# Fitting a minibinder to an IclR-ED domain

A phenylalanine on a helix near the end of the chain marks this site on an IclR-ED domain-containing protein from Rhizobiaceae. Structures and outcomes here are computed, so every statement about binding is a prediction from a model.

Target: MGMRLPACCTASGRALLAAMTDEEVKTLYPDEKLPQVTKASTETRTELLAILAEARRKGYAVEKGGTRPHMHSYGARVINSQGRSTAGVAVMLYEGDATPDVESKVVTAVQELANRLSRFGQILA

Starting binder: DKAAAGVSINKKDIEKDGKKTPSFELVIIAKSYDKLLKKAKKINKIIDKYEKKLEKLKKKAKDGKLSEKEGDKEYKKLFKEMAKELKKAAQ

In silico complex, binder last:
């Protein structure tokens, strides 16, 4: 890993943004036009906010092609003992491997990883 | 695709403009589900190892063998070590 990517374009970033209010997101992205990494990147903040609402409802974030063409990503957030987000975790797969069965297993796995990392800090408390 | 493989547990910004910023990001990139499973097993073993070390640190603090400041320093050291191993395992 060598490059920083806009949070609006990544599954881990979207999981972190979904924990924020719409107003907090608007503060981070004051313009309606969003940073573009690929042609498939979400273009507008309005569209992003709808995506984040879905991620909140589902408990995980999805990003397809917006970071790298032909890559599907699934993300979750790590929280500390105070309920604040401290990290994002994600899995990226080539779209050819992202069958519904594999997708379901990957979503479960990324959520479990996020939970383990969240509990790591709680062990100390 | 070289850029499709990587995991990072470092201080990572959603944005650095003085707003809330997460402390790190961990991304597991795999070319196939079978490779993902292998990475997941390795990652879980690393977390298992560091959880055991953290429990020992917790016991020392409970027994009064560490000040609050010493415990915080040791915790941060363990976290850095775990992050380094996790990053390597994701490659």
């Amino acid at each position: 890993m060598g490059m920083r990517l806009p949070a609006c374009c990544t599954a881990s970033g979207r999981a972190l943004l979904a924990a924020m209010t719409d107003e907090e997101v608007k503060t981070l992205y004051p313009d309606e036009k969003l940073p573009q990494v690929t042609k498939a990147s979400t273009e507008t903040r309005t569209e992003l906010l709808a995506i984040l609402a879905e991620a909140r409802r589902k408990g995980y974030a999805v990003e397809k092609g917006g970071t790298r063409p032909h890559m599907h990503s699934y993300g979750a957030r790590v929280i500390n003992s105070q309920g604040r987000s401290t990290a994002g975790v994600a899995v990226m797969l080539y779209e050819g491997d992202a069958t519904p069965d594999v997708e379901s297993k990957v979503v479960t796995a990324v959520q479990e990883l996020a939970n383990r990392l969240s509990r790591f800090g709680q062990i100390l408390a | 695709d070289k850029a499709a493989a990587g995991v990072s547990i470092n201080k990572k910004d959603i944005e650095k403009d003085g707003k809330k910023t997460p402390s790190f990001e961990l991304v597991i990139i795999a070319k196939s589900y079978d490779k993902l499973l292998k990475k997941a097993k390795k990652i879980n073993k690393i977390i298992d190892k560091y959880e055991k070390k953290l429990e020992k640190l917790k016991k020392k603090a409970k027994d009064g063998k560490l000040s609050e400041k010493e415990g915080d320093k040791e915790y941060k050291k363990l976290f850095k070590e775990m992050a380094k191993e996790l990053k390597k395992a994701a490659q």

The binder's first strand pairs with target G88, A90 and M92, and its helices cover that phenylalanine, F120. Each step alters the template, the best design so far, and is compared with it. Substitutions are always in the binder.

## S23->G and A40->V

Loop residue S23 grazes target T86, and helix residue A40 has no steady contact. What do glycine and valine change?

Prediction: Binding is expected to stay about the same, so the template stands. Both positions remain marginal to the interface.

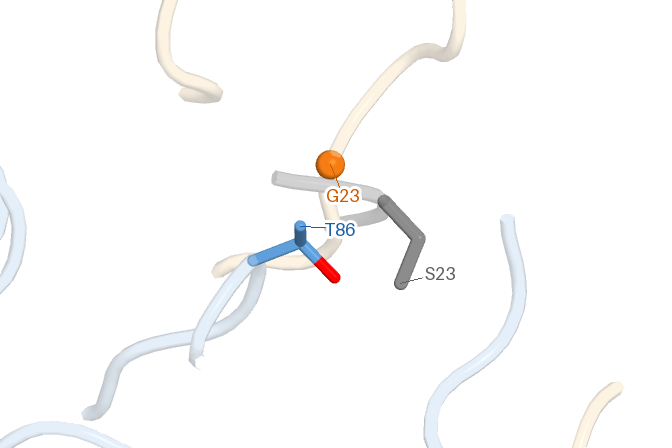
S23->G beside target T86, with the old side chain gray, the new one orange and target residues blue. Dashes in these pictures mark polar contacts in a single prediction; only those that persist from model to model count as bonds in the text.

## L26->I and N44->Q

Strand residue L26 lies against target V89, and helix residue N44 hydrogen-bonds to target R116. Are close relatives interchangeable here?

Prediction: The pair is predicted to bind more weakly. The pose shifts, I26 keeps its strand pairing but leaves V89, and Q44 lacks the backbone bond to R116. Either altered shape could be responsible.

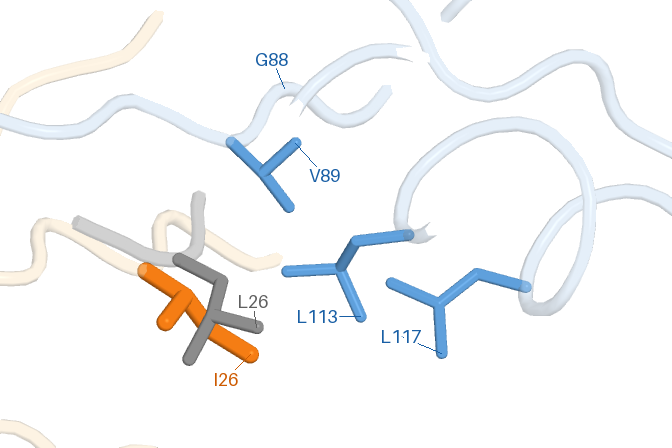
L26->I among target G88, V89, L113 and L117.

## S8->G

S8 sits in the opening loop, without steady target contact. What if its side chain goes?

Prediction: This design is predicted to bind more tightly and becomes the template. G8 only brushes target L5, which explains little; added loop flexibility may help.

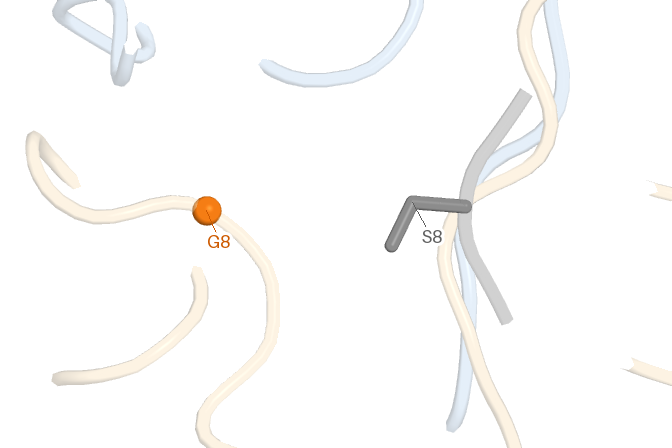
S8->G, with no target residue close enough to draw.

## A4->P, A5->Y and V7->F

None of these loop residues holds the target steadily. How do three rings fare?

Prediction: Weaker binding is predicted. F7 merely grazes target L5, while the pose shifts and the binder's first helix loses packing on target V106, L117 and I123. The added bulk may unsettle the fit.

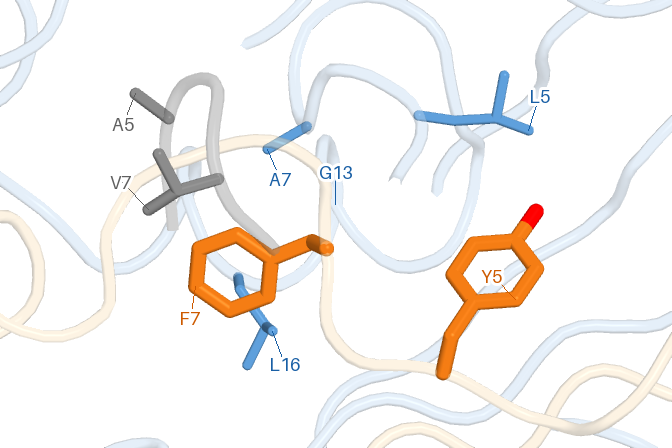
V7->F and A5->Y near target L5, A7, G13 and L16.

## L36->K

L36, in the first helix, rests on target V91. Can lysine take its place?

Prediction: The variant is predicted to bind far more weakly, and no reliable pose emerges. Burying a charge against valine is probably costly.

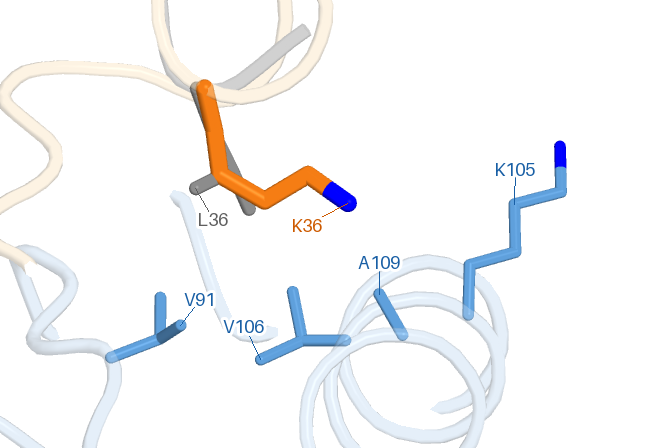
L36->K near target V91, K105, V106 and A109.

## K2->R and Y33->H

Loop residue K2 has no steady contact, whereas Y33, in the first helix, covers target V102, K105 and V106. What follows from arginine and a smaller ring?

Prediction: The design is predicted to bind more weakly, in a shifted pose. R2 stays free and H33 only skims target D97 and V102, suggesting that lost tyrosine packing matters.

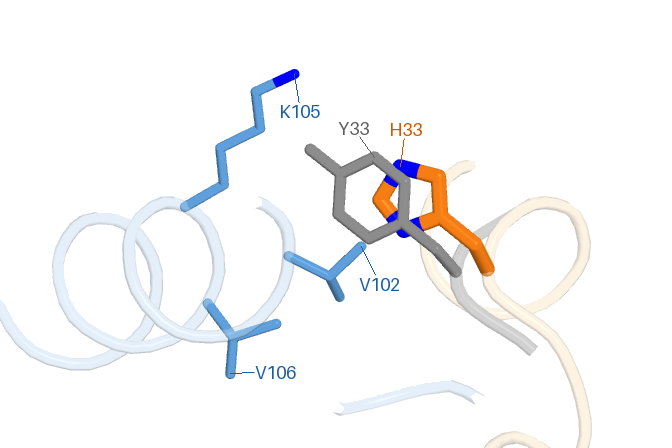
Y33->H beside target V102, K105 and V106.

## E25->D and N44->G

Strand residue E25 hydrogen-bonds to target S12, as N44 does to target R116. What happens when both are shortened?

Prediction: They are predicted to make the binder hold more weakly. D25 only grazes target R4 and G88, and G44 scarcely meets R116. Both hydrogen bonds vanish, probably for lack of reach.

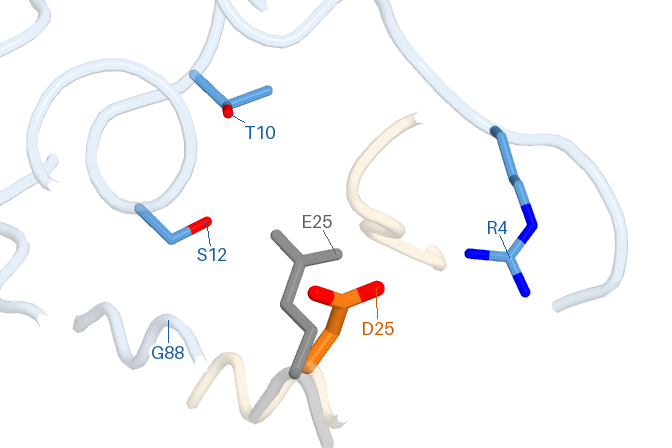
E25->D near target R4, T10, S12 and G88.

## E25->D, L26->S and E51->S

E25 bonds to target S12, L26 pairs with target G88 and A90, and helix residue E51 forms a salt bridge with target R116. Will smaller polar residues serve?

Prediction: Far weaker binding is predicted, with no dependable pose. Losing a hydrophobic strand residue and a charge pair together could explain it, but their shares are unknown.

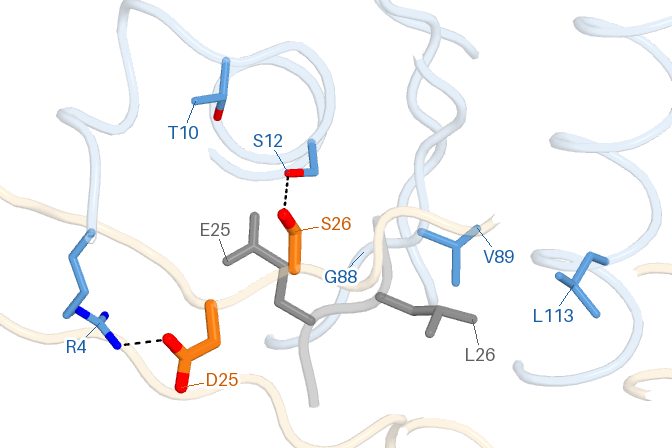
L26->S and E25->D near target S12, G88, V89 and L113.

## L36->K, L54->Q and Y75->I

L36 meets target V91, while helix residues L54 and Y75 share target F120 and L124, with L54 also on I123. How does this combination fare?

Prediction: It is predicted to bind far more weakly. K36 has no steady contact, Q54 keeps only F120, and I75 moves to I123. L36->K was very damaging alone, so the others' effects are unclear.

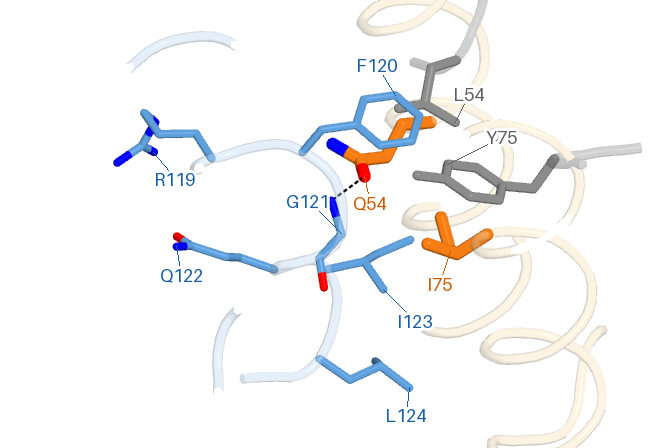
L54->Q and Y75->I around target F120, I123 and L124.

## V7->F

V7 has no lasting contact from its loop. What does phenylalanine do alone?

Prediction: The design is predicted to bind about as tightly, leaving the template unchanged. F7 settles against target L5, T67, R68 and M92, so extra contact need not bring a gain.

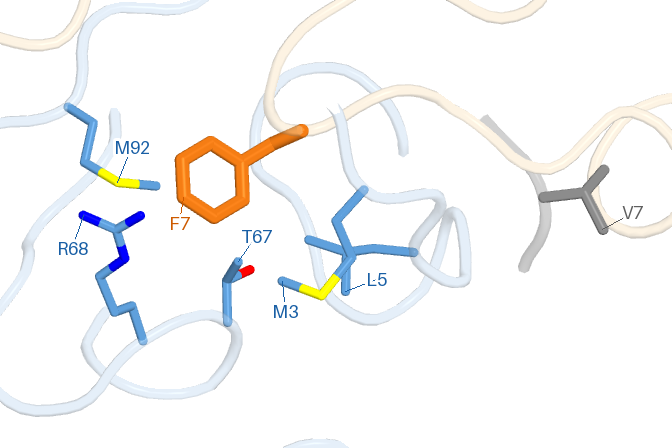
V7->F among target L5, T67, R68 and M92.

## A4->G, E51->M and K58->S

A4 lies free, E51 pairs with target R116, and helix residue K58 grazes target I123. What comes of removing both charges and trimming the loop residue?

Prediction: This variant is predicted to bind more weakly. G4 stays free, S58 makes only glancing contact, and M51 lies on target F120 and I123. That packing may not repay the lost salt bridge.

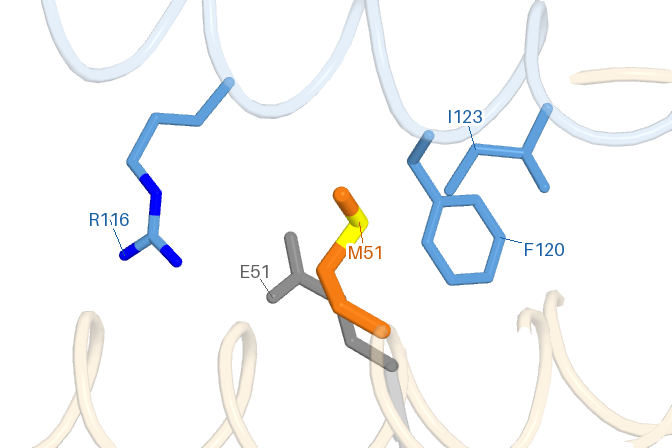
E51->M near target R116, F120 and I123.

## A4->P, V7->F and E55->Y

A4 and V7 have no steady partners, and E55, in the first helix, just reaches target I123. What do rings do here?

Prediction: The trio is predicted to bind more tightly and becomes the template. P4 meets target R68, F7 meets target L5 and T10, and Y55 rests on I123. Tyrosine plausibly suits that nonpolar neighbor better than glutamate, though no variant isolates it.

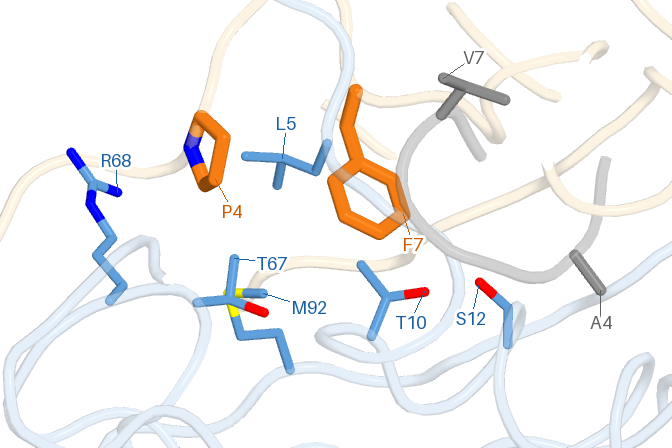
V7->F and A4->P near target L5, T10 and R68.

## D1->G, K2->F and A3->D

At the binder's tip, D1 and K2 brush target R68, and A3 lies free. Does rearranging the charges matter?

Prediction: The result is predicted to bind more weakly. Of these residues, only F2 grazes R68. The pose shifts and the helices lose contacts with target G121 and L124, for reasons the local contacts leave unclear.

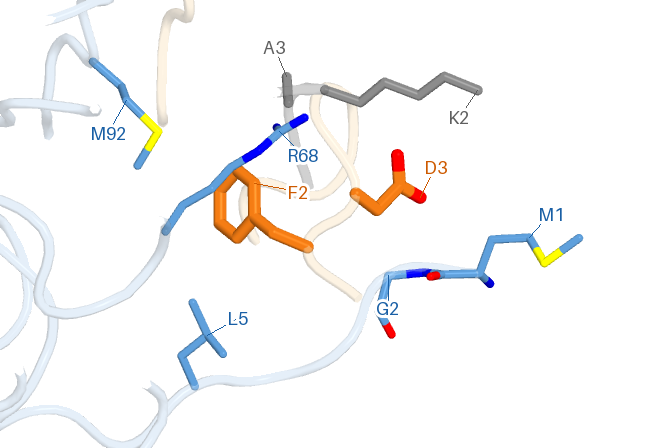
K2->F and A3->D near target M1, L5 and R68.

## L54->I, Y75->D and L86->A

L54 and Y75 cover the patch around target F120 and L124, while L86, in the second helix, skims target L117. What if all three change?

Prediction: This design is predicted to bind far more weakly. I54 retains only F120, and D75 and A86 lose contact. Aspartate probably suits this greasy patch poorly, though the other substitutions may contribute.

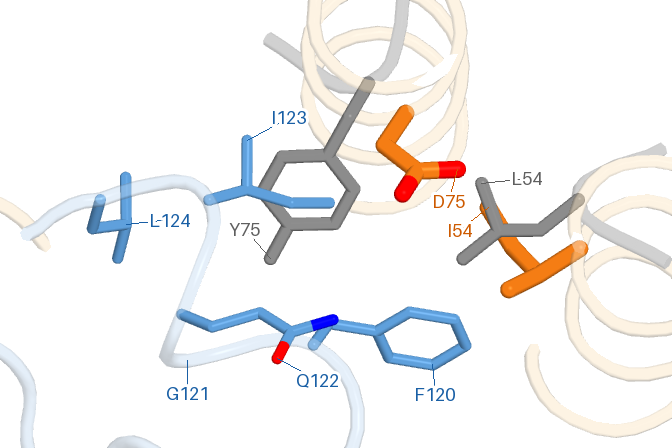
L54->I and Y75->D around target F120, G121, I123 and L124.

## K19->I and L36->H

Loop residue K19 has no steady contact, and L36 rests on target V91. How do isoleucine and histidine fare?

Prediction: The pair is predicted to bind more tightly and is carried forward. In a shifted pose, I19 stays free while H36 meets both V91 and target V106. Unlike lysine, histidine can pack uncharged, which may help, but it is never tried alone.

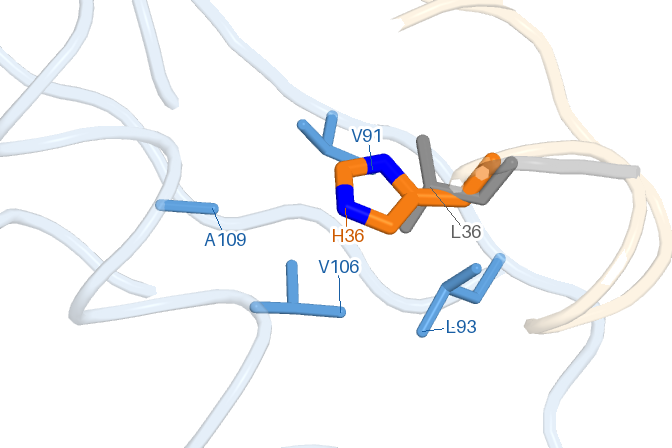
L36->H among target V91, L93, V106 and A109.

## I47->F, Y75->F and F79->M

In the helices, I47 lies on target R116 and L117, Y75 on target L124, and F79 on target F120. Can these hydrophobic shapes be exchanged?

Prediction: Far weaker binding is predicted. F75 and M79 keep the same partners, and F47 adds target L113 and F120. However, the pose shifts and binder N44 loses its backbone bond to R116, suggesting crowding.

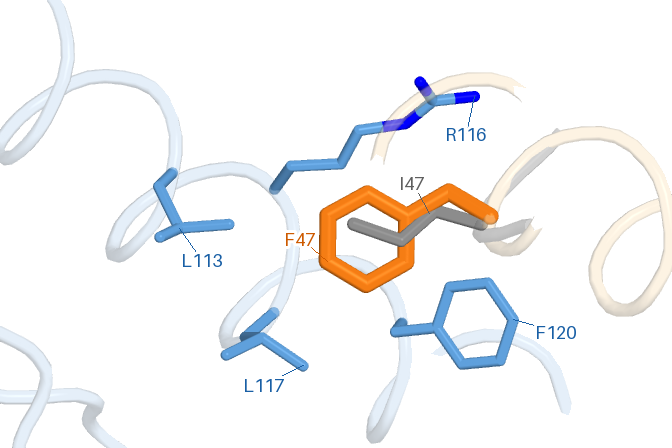
I47->F among target L113, R116, L117 and F120.

## F24->Y, Y33->L and L54->A

Strand residue F24 contacts target A87 and G88, Y33 bonds to target D97 and covers V106, and L54 reaches target L124. What do an added hydroxyl and two smaller residues bring?

Prediction: Together they are predicted to bind more weakly. Y24 only grazes its partners, L33 loses D97 and V106, and A54 loses L124. Thinner packing at any of these sites could contribute.

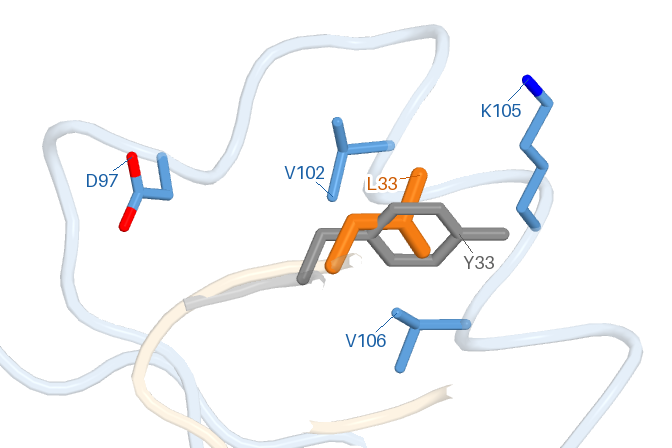
Y33->L beside target D97, V102, K105 and V106.

## F24->Y

F24 lies against target A87 and pairs with target G88. What does the hydroxyl do by itself?

Prediction: The variant is predicted to bind more weakly. Y24 keeps the backbone bond but no longer rests on A87, so the polar tip probably fits poorly.

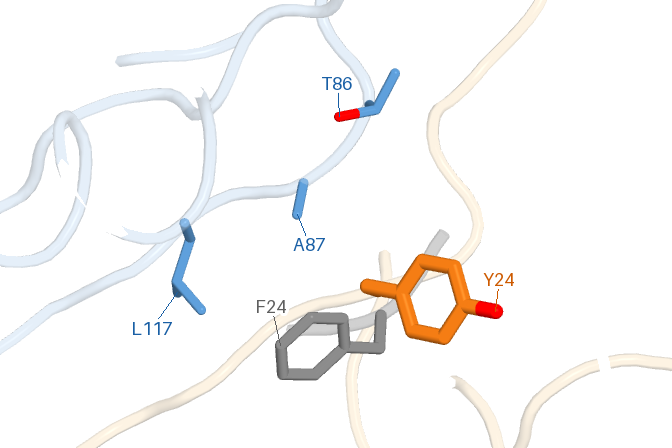
F24->Y near target T86, A87 and L117.

## P22->N and I47->F

Loop residue P22 brushes target T86, and I47 lies on target R116 and L117. How do asparagine and phenylalanine compare?

Prediction: This pair is predicted to bind more weakly. N22 loses contact and F47 adds target L113, but binder N44 again loses its backbone bond to R116. The recurrence suggests that the ring disturbs its neighbor.

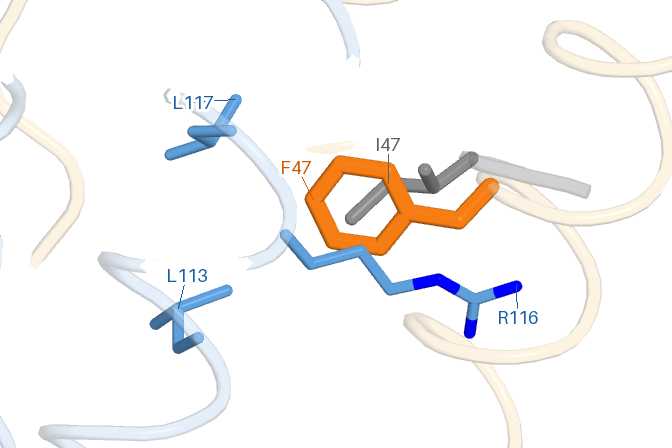
I47->F beside target L113, R116 and L117.

## The resulting design

The best design carries A4->P, V7->F, S8->G, K19->I, L36->H and E55->Y. It is predicted to bind far more tightly than the start, with a confidently modelled interface.

Final binder: DKAPAGFGINKKDIEKDGIKTPSFELVIIAKSYDKHLKKAKKINKIIDKYEKKLYKLKKKAKDGKLSEKEGDKEYKKLFKEMAKELKKAAQ

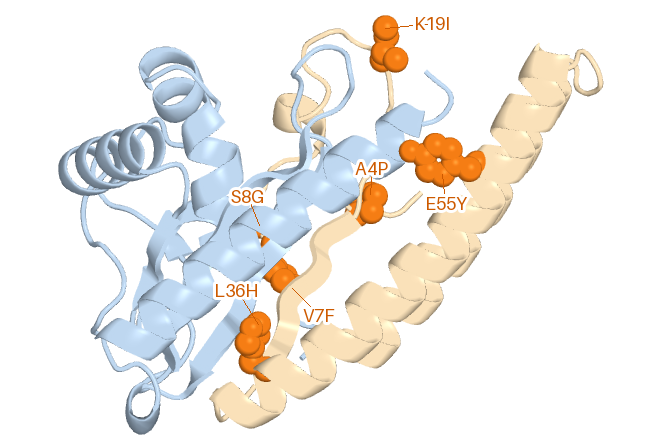
The final complex, with the target pale blue, the binder pale orange and changed side chains as orange spheres.

## What this target wants

The predictions favor a binder strand paired with target G88, A90, M92 and Y94, with phenylalanine at binder position 24 and a glutamate at 25 that reaches target S12. Target R116 appears to prefer polar partners, supplied by binder N44, D48 and E51, with the compact I47 alongside.

The target's F120, I123 and L124 patch favors hydrophobic and aromatic cover, here from binder Y50, L54, Y55, Y75, F79 and M82. Near target V91 and V106, the models favor tyrosine at binder position 33 and histidine or leucine at 36.

They disfavor lysine at 36 and tyrosine at 24. Evidence from combined substitutions also argues against phenylalanine at 47, aspartate at 75, and shortening the polar side chains that reach target S12 and R116.